Antibody variants against ThiS

The target is ThiS, a small sulfur carrier protein in thiamine biosynthesis. The site is made mostly of strands and loops, and mixes hydrophobic and charged side chains.

Target sequence: MKLKLNGNDIDVKAKTIEELLKELDINPQRVVVEVNLEIIKRDRFADYKIKEGDSIEIVNFVGGG

Starting antibody Fv, VH and VL: VH: QVQLVQSGAEVKKPGASVKVSCKASGYTFEKYLMNWMRQAPGQGLEWMGWIYTSEGITKYADKFQGRVTFTLDTSISTAYMELSRLRSDDTAVYYCARARSLFMPFDYWGQGTLVTVSS VL: DVVMTQSPLSLPVTLGQPASISCRSSQSLLNKNGDTRLHWYLQKPGQSPQLLIYKASNRFSGVPDRFSGSGSGTDFTLKISRVEAEDVGVYYCMQALEFPFTFGQGTKLEIK

The two are predicted to dock like this:
Amino acid sequence: MKLKLNGNDIDVKAKTIEELLKELDINPQRVVVEVNLEIIKRDRFADYKIKEGDSIEIVNFVGGG
Amino acid sequence: QVQLVQSGAEVKKPGASVKVSCKASGYTFEKYLMNWMRQAPGQGLEWMGWIYTSEGITKYADKFQGRVTFTLDTSISTAYMELSRLRSDDTAVYYCARARSLFMPFDYWGQGTLVTVSS
Amino acid sequence: DVVMTQSPLSLPVTLGQPASISCRSSQSLLNKNGDTRLHWYLQKPGQSPQLLIYKASNRFSGVPDRFSGSGSGTDFTLKISRVEAEDVGVYYCMQALEFPFTFGQGTKLEIK
Repeated sequence: MKLKLNGNDIDVKAKTIEELLKELDINPQRVVVEVNLEIIKRDRFADYKIKEGDSIEIVNFVGGG
Repeated sequence: QVQLVQSGAEVKKPGASVKVSCKASGYTFEKYLMNWMRQAPGQGLEWMGWIYTSEGITKYADKFQGRVTFTLDTSISTAYMELSRLRSDDTAVYYCARARSLFMPFDYWGQGTLVTVSS
Repeated sequence: DVVMTQSPLSLPVTLGQPASISCRSSQSLLNKNGDTRLHWYLQKPGQSPQLLIYKASNRFSGVPDRFSGSGSGTDFTLKISRVEAEDVGVYYCMQALEFPFTFGQGTKLEIK
């Protein structure tokens, strides 16, 4: 499916946020994830279904920066 | 009507700590981030960091890392900012402000809390 | 850190005349999807800041249409088409592209 990730168009196989983070090799415990301007709680990563055309921001909060 | 009401002015000695509260009303507290800024007398604005109110995750500006702590009491829709090891150049008005999301502007601000650090 | 530079720092204006405030960033604020993370605030005397313009050109709810924002990349402008007495205060631009968020030095608008 096609998404916007951190302002870039990408094509991914993932169907959930957890699968997306795994596909991108991102540690889910180090990030905040925003889908269409809504921050998704980490306990929802496994069951939050992403859709074609979603706008996603992934922000690392560990390390101050 | 969205409102952010901060605690009153504080006078502190160098080396002390201060804790400023920011009580929110008129919206769903957990759906927004709370940001903290300060403004030294006669100076501009400086961003200190944010707290994600739903999970308590914090991001601090590097300048304040190790001295600042953001906390929450979600039962009363209140955010707190604590600054430790105060020095005279921490004298400023401290503001809370909400944001809809991580990179969105600060649409509503608290009234500000003057913290004066003097010996 | 992204440095935000405003000019002028002091802006005396005659009532009813236009005003223009410049803000420059040390690096481009354009996200690749065209989203420009540059916001404008007004701090009226004795008050906390209030949001005027977000994402370079969007007026916040309740902001009069005499305020407009423009620019992209590194150069941004806030315009007031006809200055009113209630417009007095300090105007700040802020970048929200990357942490730490940073503000310009402020532009003090006064009626002369």

All structures and outcomes here are computed, and none comes from an experiment. Numbering is sequential along each chain rather than following an antibody scheme. Each design is made from, and compared with, the best design so far.

1. Q: Is predicted binding tighter or looser after VH Y to L at position 52, VH S to T at position 101 and VL N to D at position 33? A: Tighter, and all three carry forward. VH L52 keeps target I39 and adds V32, while VH T101 trades a hydrogen bond to target E34 for packing against E34 and L37. VL D33 leaves target G7 and sits near the like-charged E57. Better hydrophobic contact may outweigh that repulsion.

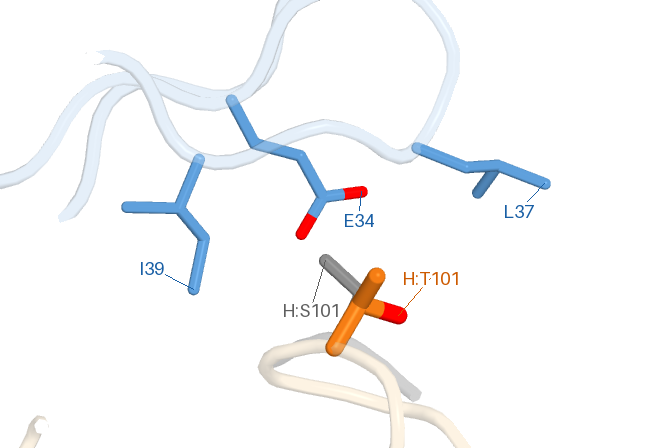
VH S to T at position 101, old side chain gray and new orange, with target E34, L37 and I39 in blue. Throughout, dashed lines are the polar contacts of just the one model drawn; the description keeps to bonds found in a majority of the models.

2. Q: How would you describe the predicted impact on binding of VL D to Y at position 33? A: Negative, most likely, so D stays. Tyrosine removes the charge near target E57, touches K4 and G7, and hydrogen-bonds to the G7 backbone. However, VH F103 loses contact with target E57, so fitting the ring may carry a cost nearby.

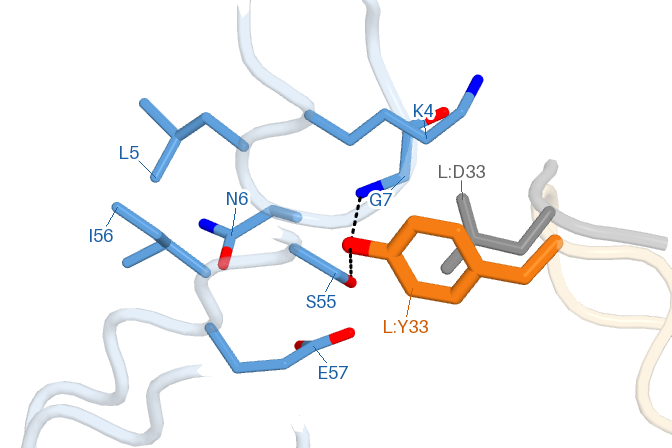
VL D to Y at position 33, with target K4, G7 and E57.

3. Q: What does VH E to W at position 55 do to predicted affinity? A: It leaves it about unchanged, so E stays. Glutamate makes a salt bridge and a backbone hydrogen bond with target R42. Tryptophan gives these up and lies against target V32, K41 and R42, perhaps an even trade of polar bonds for packing.

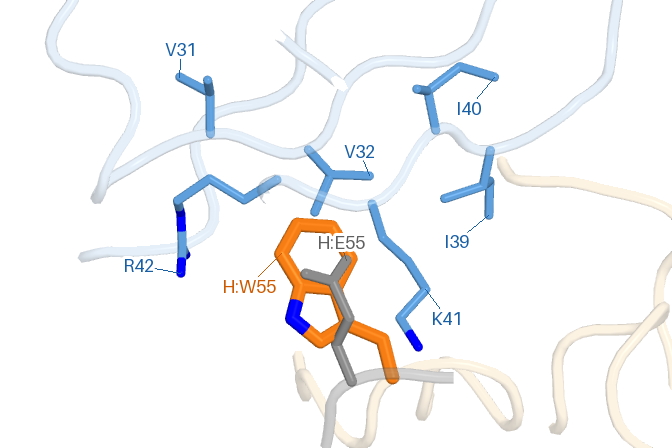
VH E to W at position 55, with target V32, K41 and R42.

4. Q: My budget covers only improved binders. Does a design with VH Y to A at position 32, I to L at position 57 and R to W at position 100 qualify? A: It doesn't; predicted binding goes down, and it is dropped. VH L57 meets target V32, R42 and F61 just as isoleucine does, and the other positions have no lasting contact before or after. The contacts don't explain the loss.

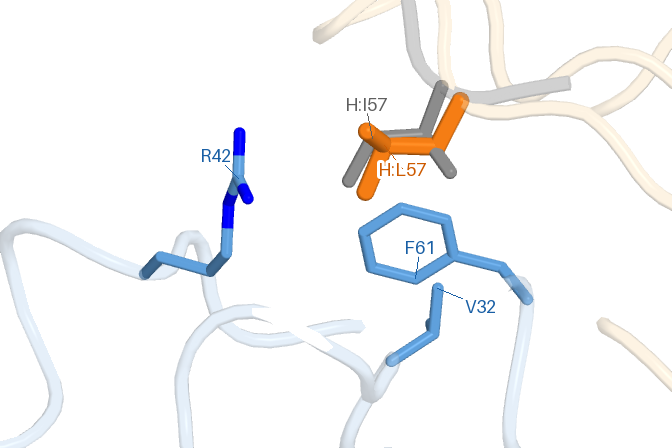
VH I to L at position 57, with target V32, R42 and F61.

5. Q: Is predicted affinity gained or lost with VH E to Y at position 55, T to H at position 101 and L to H at position 102? A: Much is lost, and none is kept. The variant cannot be placed reliably, so its contacts are unknown. Beforehand, VH L102 rests on target V32, I39 and V59, a hydrophobic patch that may suit polar histidine poorly, though any of the replacements could contribute.

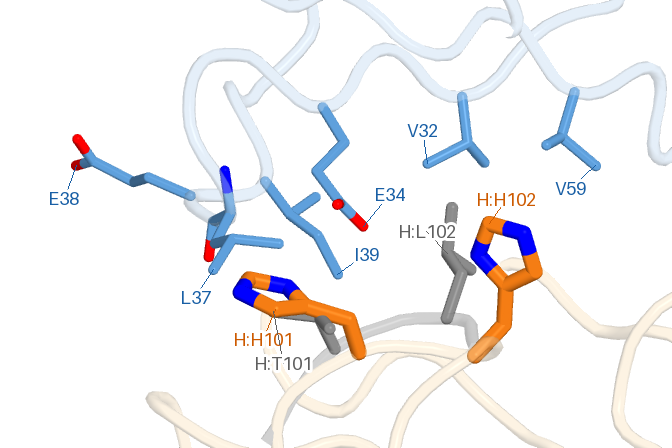
VH L to H at position 102 and T to H at position 101, overlaid on the earlier pose, with target V32, E34, L37 and V59.

6. Q: Is modelled binding tighter or looser after VH R to M at position 100, VH F to N at position 103 and VL R to L at position 37? A: Far looser, so the design is discarded. No trustworthy bound arrangement emerges. Plausible causes are removing the VH F103 ring from target E57 and V59, and breaking the salt bridge between VL R37 and target E57.

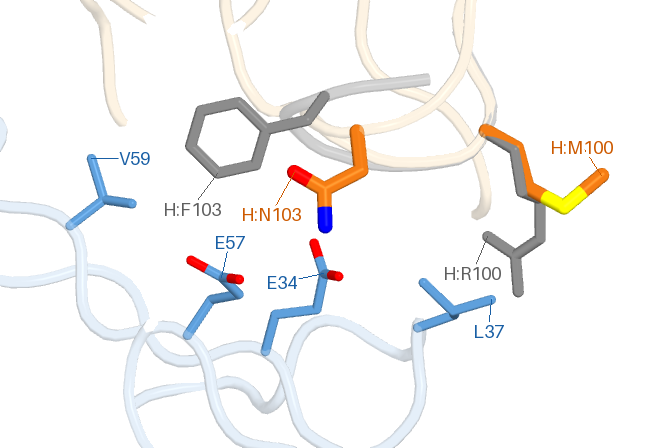
VH F to N at position 103 and R to M at position 100, overlaid on the earlier pose, with target L37, E57 and V59.

7. Q: What is the expected impact on binding of VL N to Y at position 31? A: Positive, most likely, and it carries forward. Asparagine only grazes target N6, G7 and E57. Tyrosine packs against all three and hydrogen-bonds to E57 and the N6 backbone. Its longer reach probably fills a gap while bringing a hydroxyl to polar partners.

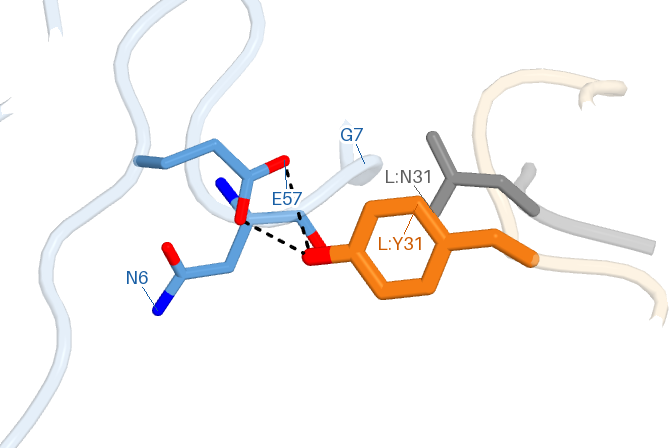
VL N to Y at position 31, with target N6, G7 and E57.

8. Q: What do VH S to D at position 54, K to L at position 59 and T to H at position 101 do to computed affinity? A: They lower it sharply and are dropped. VH D54 still touches target K41. VH L59 swaps a hydrogen bond to the target G63 backbone for contact with F61, which VH W50 loses. VH H101 bonds to the target L37 backbone but leaves E34. The blame cannot be divided.

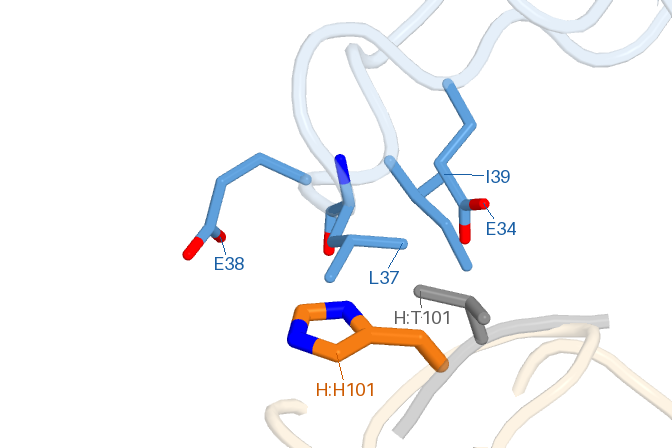
VH T to H at position 101, with target E34 and L37.

9. Q: Does a design with VH L to V at position 33, L to W at position 52 and S to D at position 54 qualify as an improvement? A: It doesn't; predicted binding falls steeply, and it is set aside. VH position 33 stays marginal, while VH W52 adds contact with target K41 and VH D54 gains a salt bridge to it. VH W50 loses target F61, hinting that the added bulk disturbs the fit.

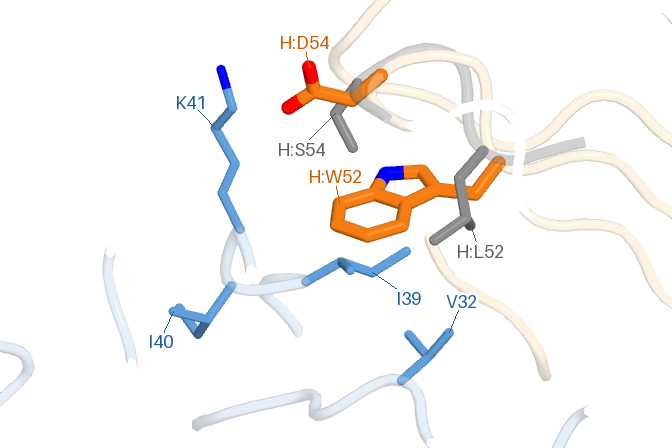
VH L to W at position 52 and S to D at position 54, with target V32, I39 and K41.

10. Q: Is modelled affinity gained or lost with VH E to D at position 55, K to T at position 59 and F to Y at position 103? A: It is lost by a wide margin, so none stays. VH D55 and T59 seem too short to keep the earlier bonds to target R42 and G63, respectively. VH Y103 retains the contact with target V59, though its hydroxyl could also cost something.

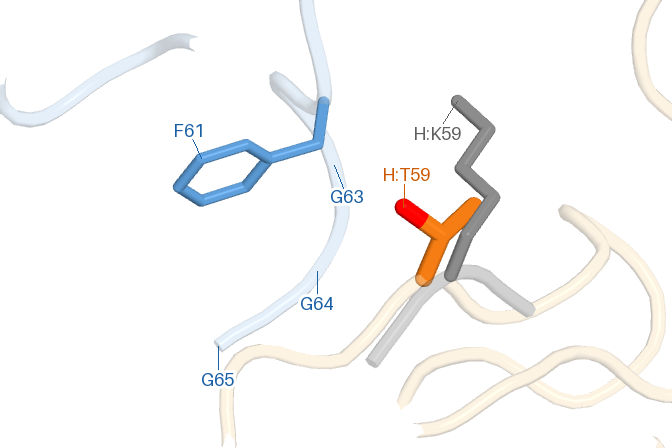
VH K to T at position 59, with target F61, G63 and G64.

11. Q: Is predicted binding tighter or looser after VH T to S at position 101? A: Neither, really, so T stays. Threonine packs against target E34 and L37, whereas serine only brushes them, suggesting that the extra methyl group adds little.

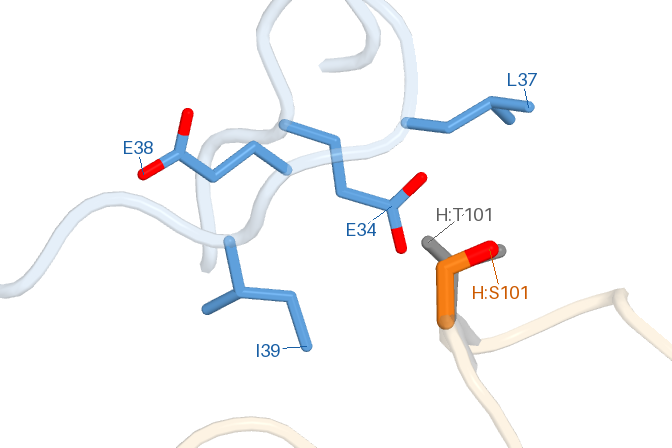
VH T to S at position 101, with target E34 and L37.

12. Q: How would you describe the predicted impact on binding of VH L to Y at position 52 and K to H at position 59? A: Strongly negative, and neither is kept. VH Y52 holds target I39 but loses V32. VH H59 touches target G64 in place of the hydrogen bond to the G63 backbone. Either change could matter.

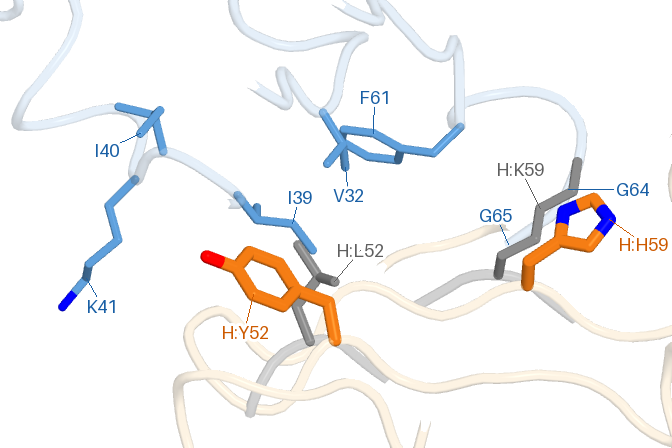
VH L to Y at position 52 and K to H at position 59, with target V32, I39 and G64.

13. Q: What do VH T to S at position 101 and VL D to N at position 33 do to expected affinity? A: They raise it, and both carry forward. VH S101 keeps target L37 but not E34, while VL N33 skims target G7 and removes the negative charge near E57. Since serine alone is neutral in design 11, relief of repulsion is the likelier cause.

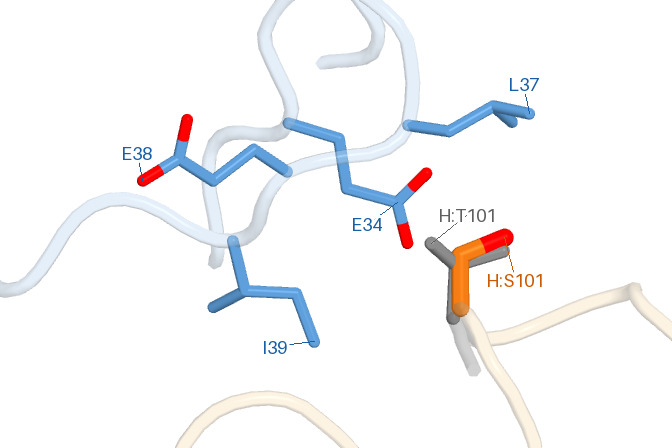
VH T to S at position 101, with target E34, L37 and I39.

14. Q: On a budget for improvements only, does VH I to L at position 57 with VL R to I at position 37 qualify? A: It doesn't; predicted binding drops greatly, and both are discarded. VH position 57 touches target F61 either way. VL R37 only just reaches target E57, and isoleucine makes no stable contact. Lost charge attraction may contribute, as may the lost bond from VL Y31 to the target N6 backbone.

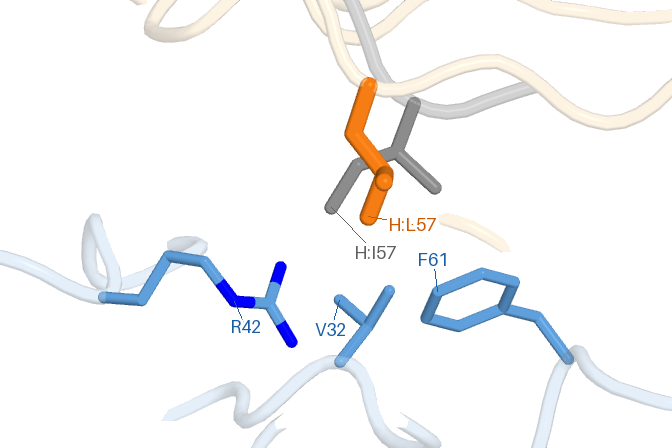
VH I to L at position 57, with target V32, R42 and F61.

15. Q: Is computed affinity gained or lost with VH E to Y at position 55, VH L to F at position 102 and VL K to H at position 32? A: A great deal is lost, so none stays. VH Y55 gives up the bonds to target R42, and VH F102 adds target I39 but loses the backbone hydrogen bond to E34. VL H32 keeps target G7 and adds N8. The extra packing apparently cannot repay the lost bonds.

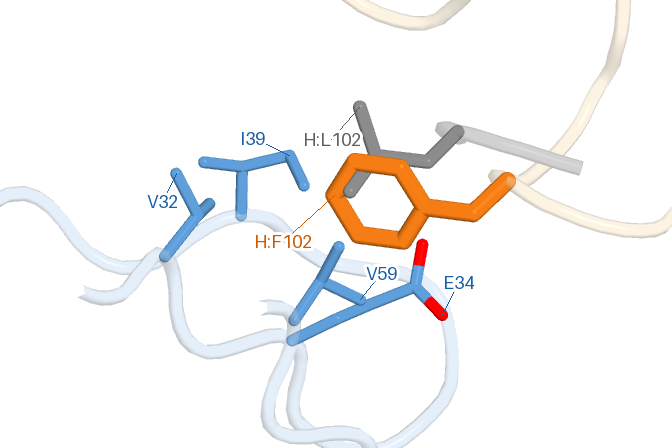
VH L to F at position 102, with target V32, E34, I39 and V59.

16. Q: Is predicted binding tighter or looser after VH L to T at position 52, VH A to Q at position 99 and VL K to S at position 32? A: Tighter, and all three are kept. VL S32 retains target G7 and adds a hydrogen bond to the N6 backbone. VH T52 eases off target V32 and I39, which VH I57 and L33 take up. VH position 99 has no lasting contact either way. No single replacement can take the credit.

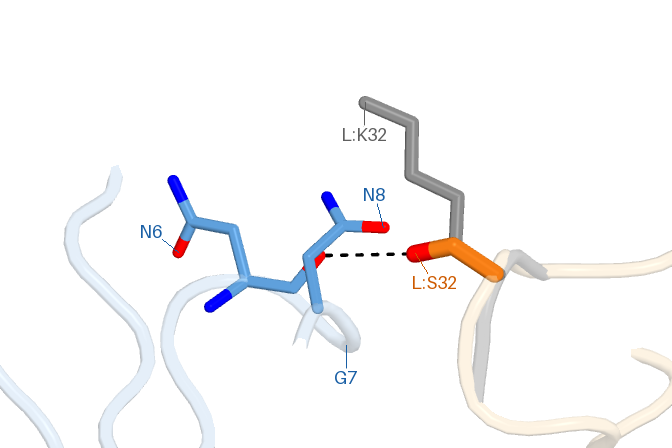
VL K to S at position 32, with target N6, G7 and N8.

Design 16 is the best overall, with far better predicted binding than the start. It differs from the start by VH T52, VH Q99, VL Y31 and VL S32.

Final sequence: VH: QVQLVQSGAEVKKPGASVKVSCKASGYTFEKYLMNWMRQAPGQGLEWMGWITTSEGITKYADKFQGRVTFTLDTSISTAYMELSRLRSDDTAVYYCARQRSLFMPFDYWGQGTLVTVSS VL: DVVMTQSPLSLPVTLGQPASISCRSSQSLLYSNGDTRLHWYLQKPGQSPQLLIYKASNRFSGVPDRFSGSGSGTDFTLKISRVEAEDVGVYYCMQALEFPFTFGQGTKLEIK

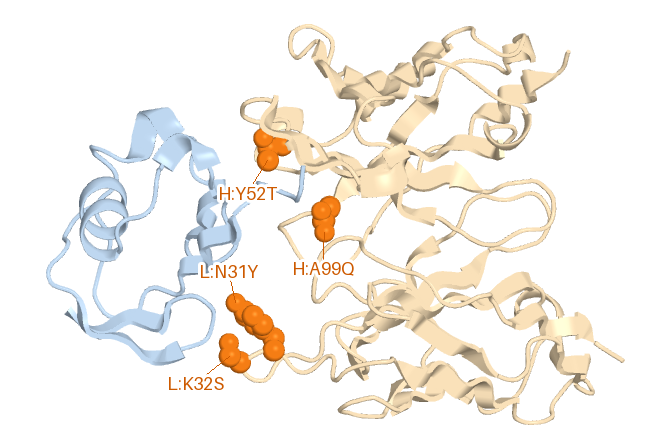
The whole final complex, target pale blue and binder pale orange, with side chains that differ from the start as orange spheres.

The predictions favor hydrophobic cover for target V32, I39, V59 and F61, supplied by VH L33, W50, I57, L102 and F103 and VL F99, with the VH L102 backbone bonded to target E34. Around target N6, G7 and E57, they favor neutral, polar side chains: VL Y31, the clearest single gain, alongside VL S32 and N33. VH E55 pairs with target R42, although tryptophan does about as well. Serine or threonine suits VH position 101, and leucine or threonine appears at VH position 52 in the improved designs.

The predictions argue against tyrosine, and probably aspartate, at VL position 33. Less certainly, because these replacements come only in combinations, they disfavor aromatics at VH position 52, histidine at VH position 101, and replacing VH I57, K59, L102, F103 or VL R37.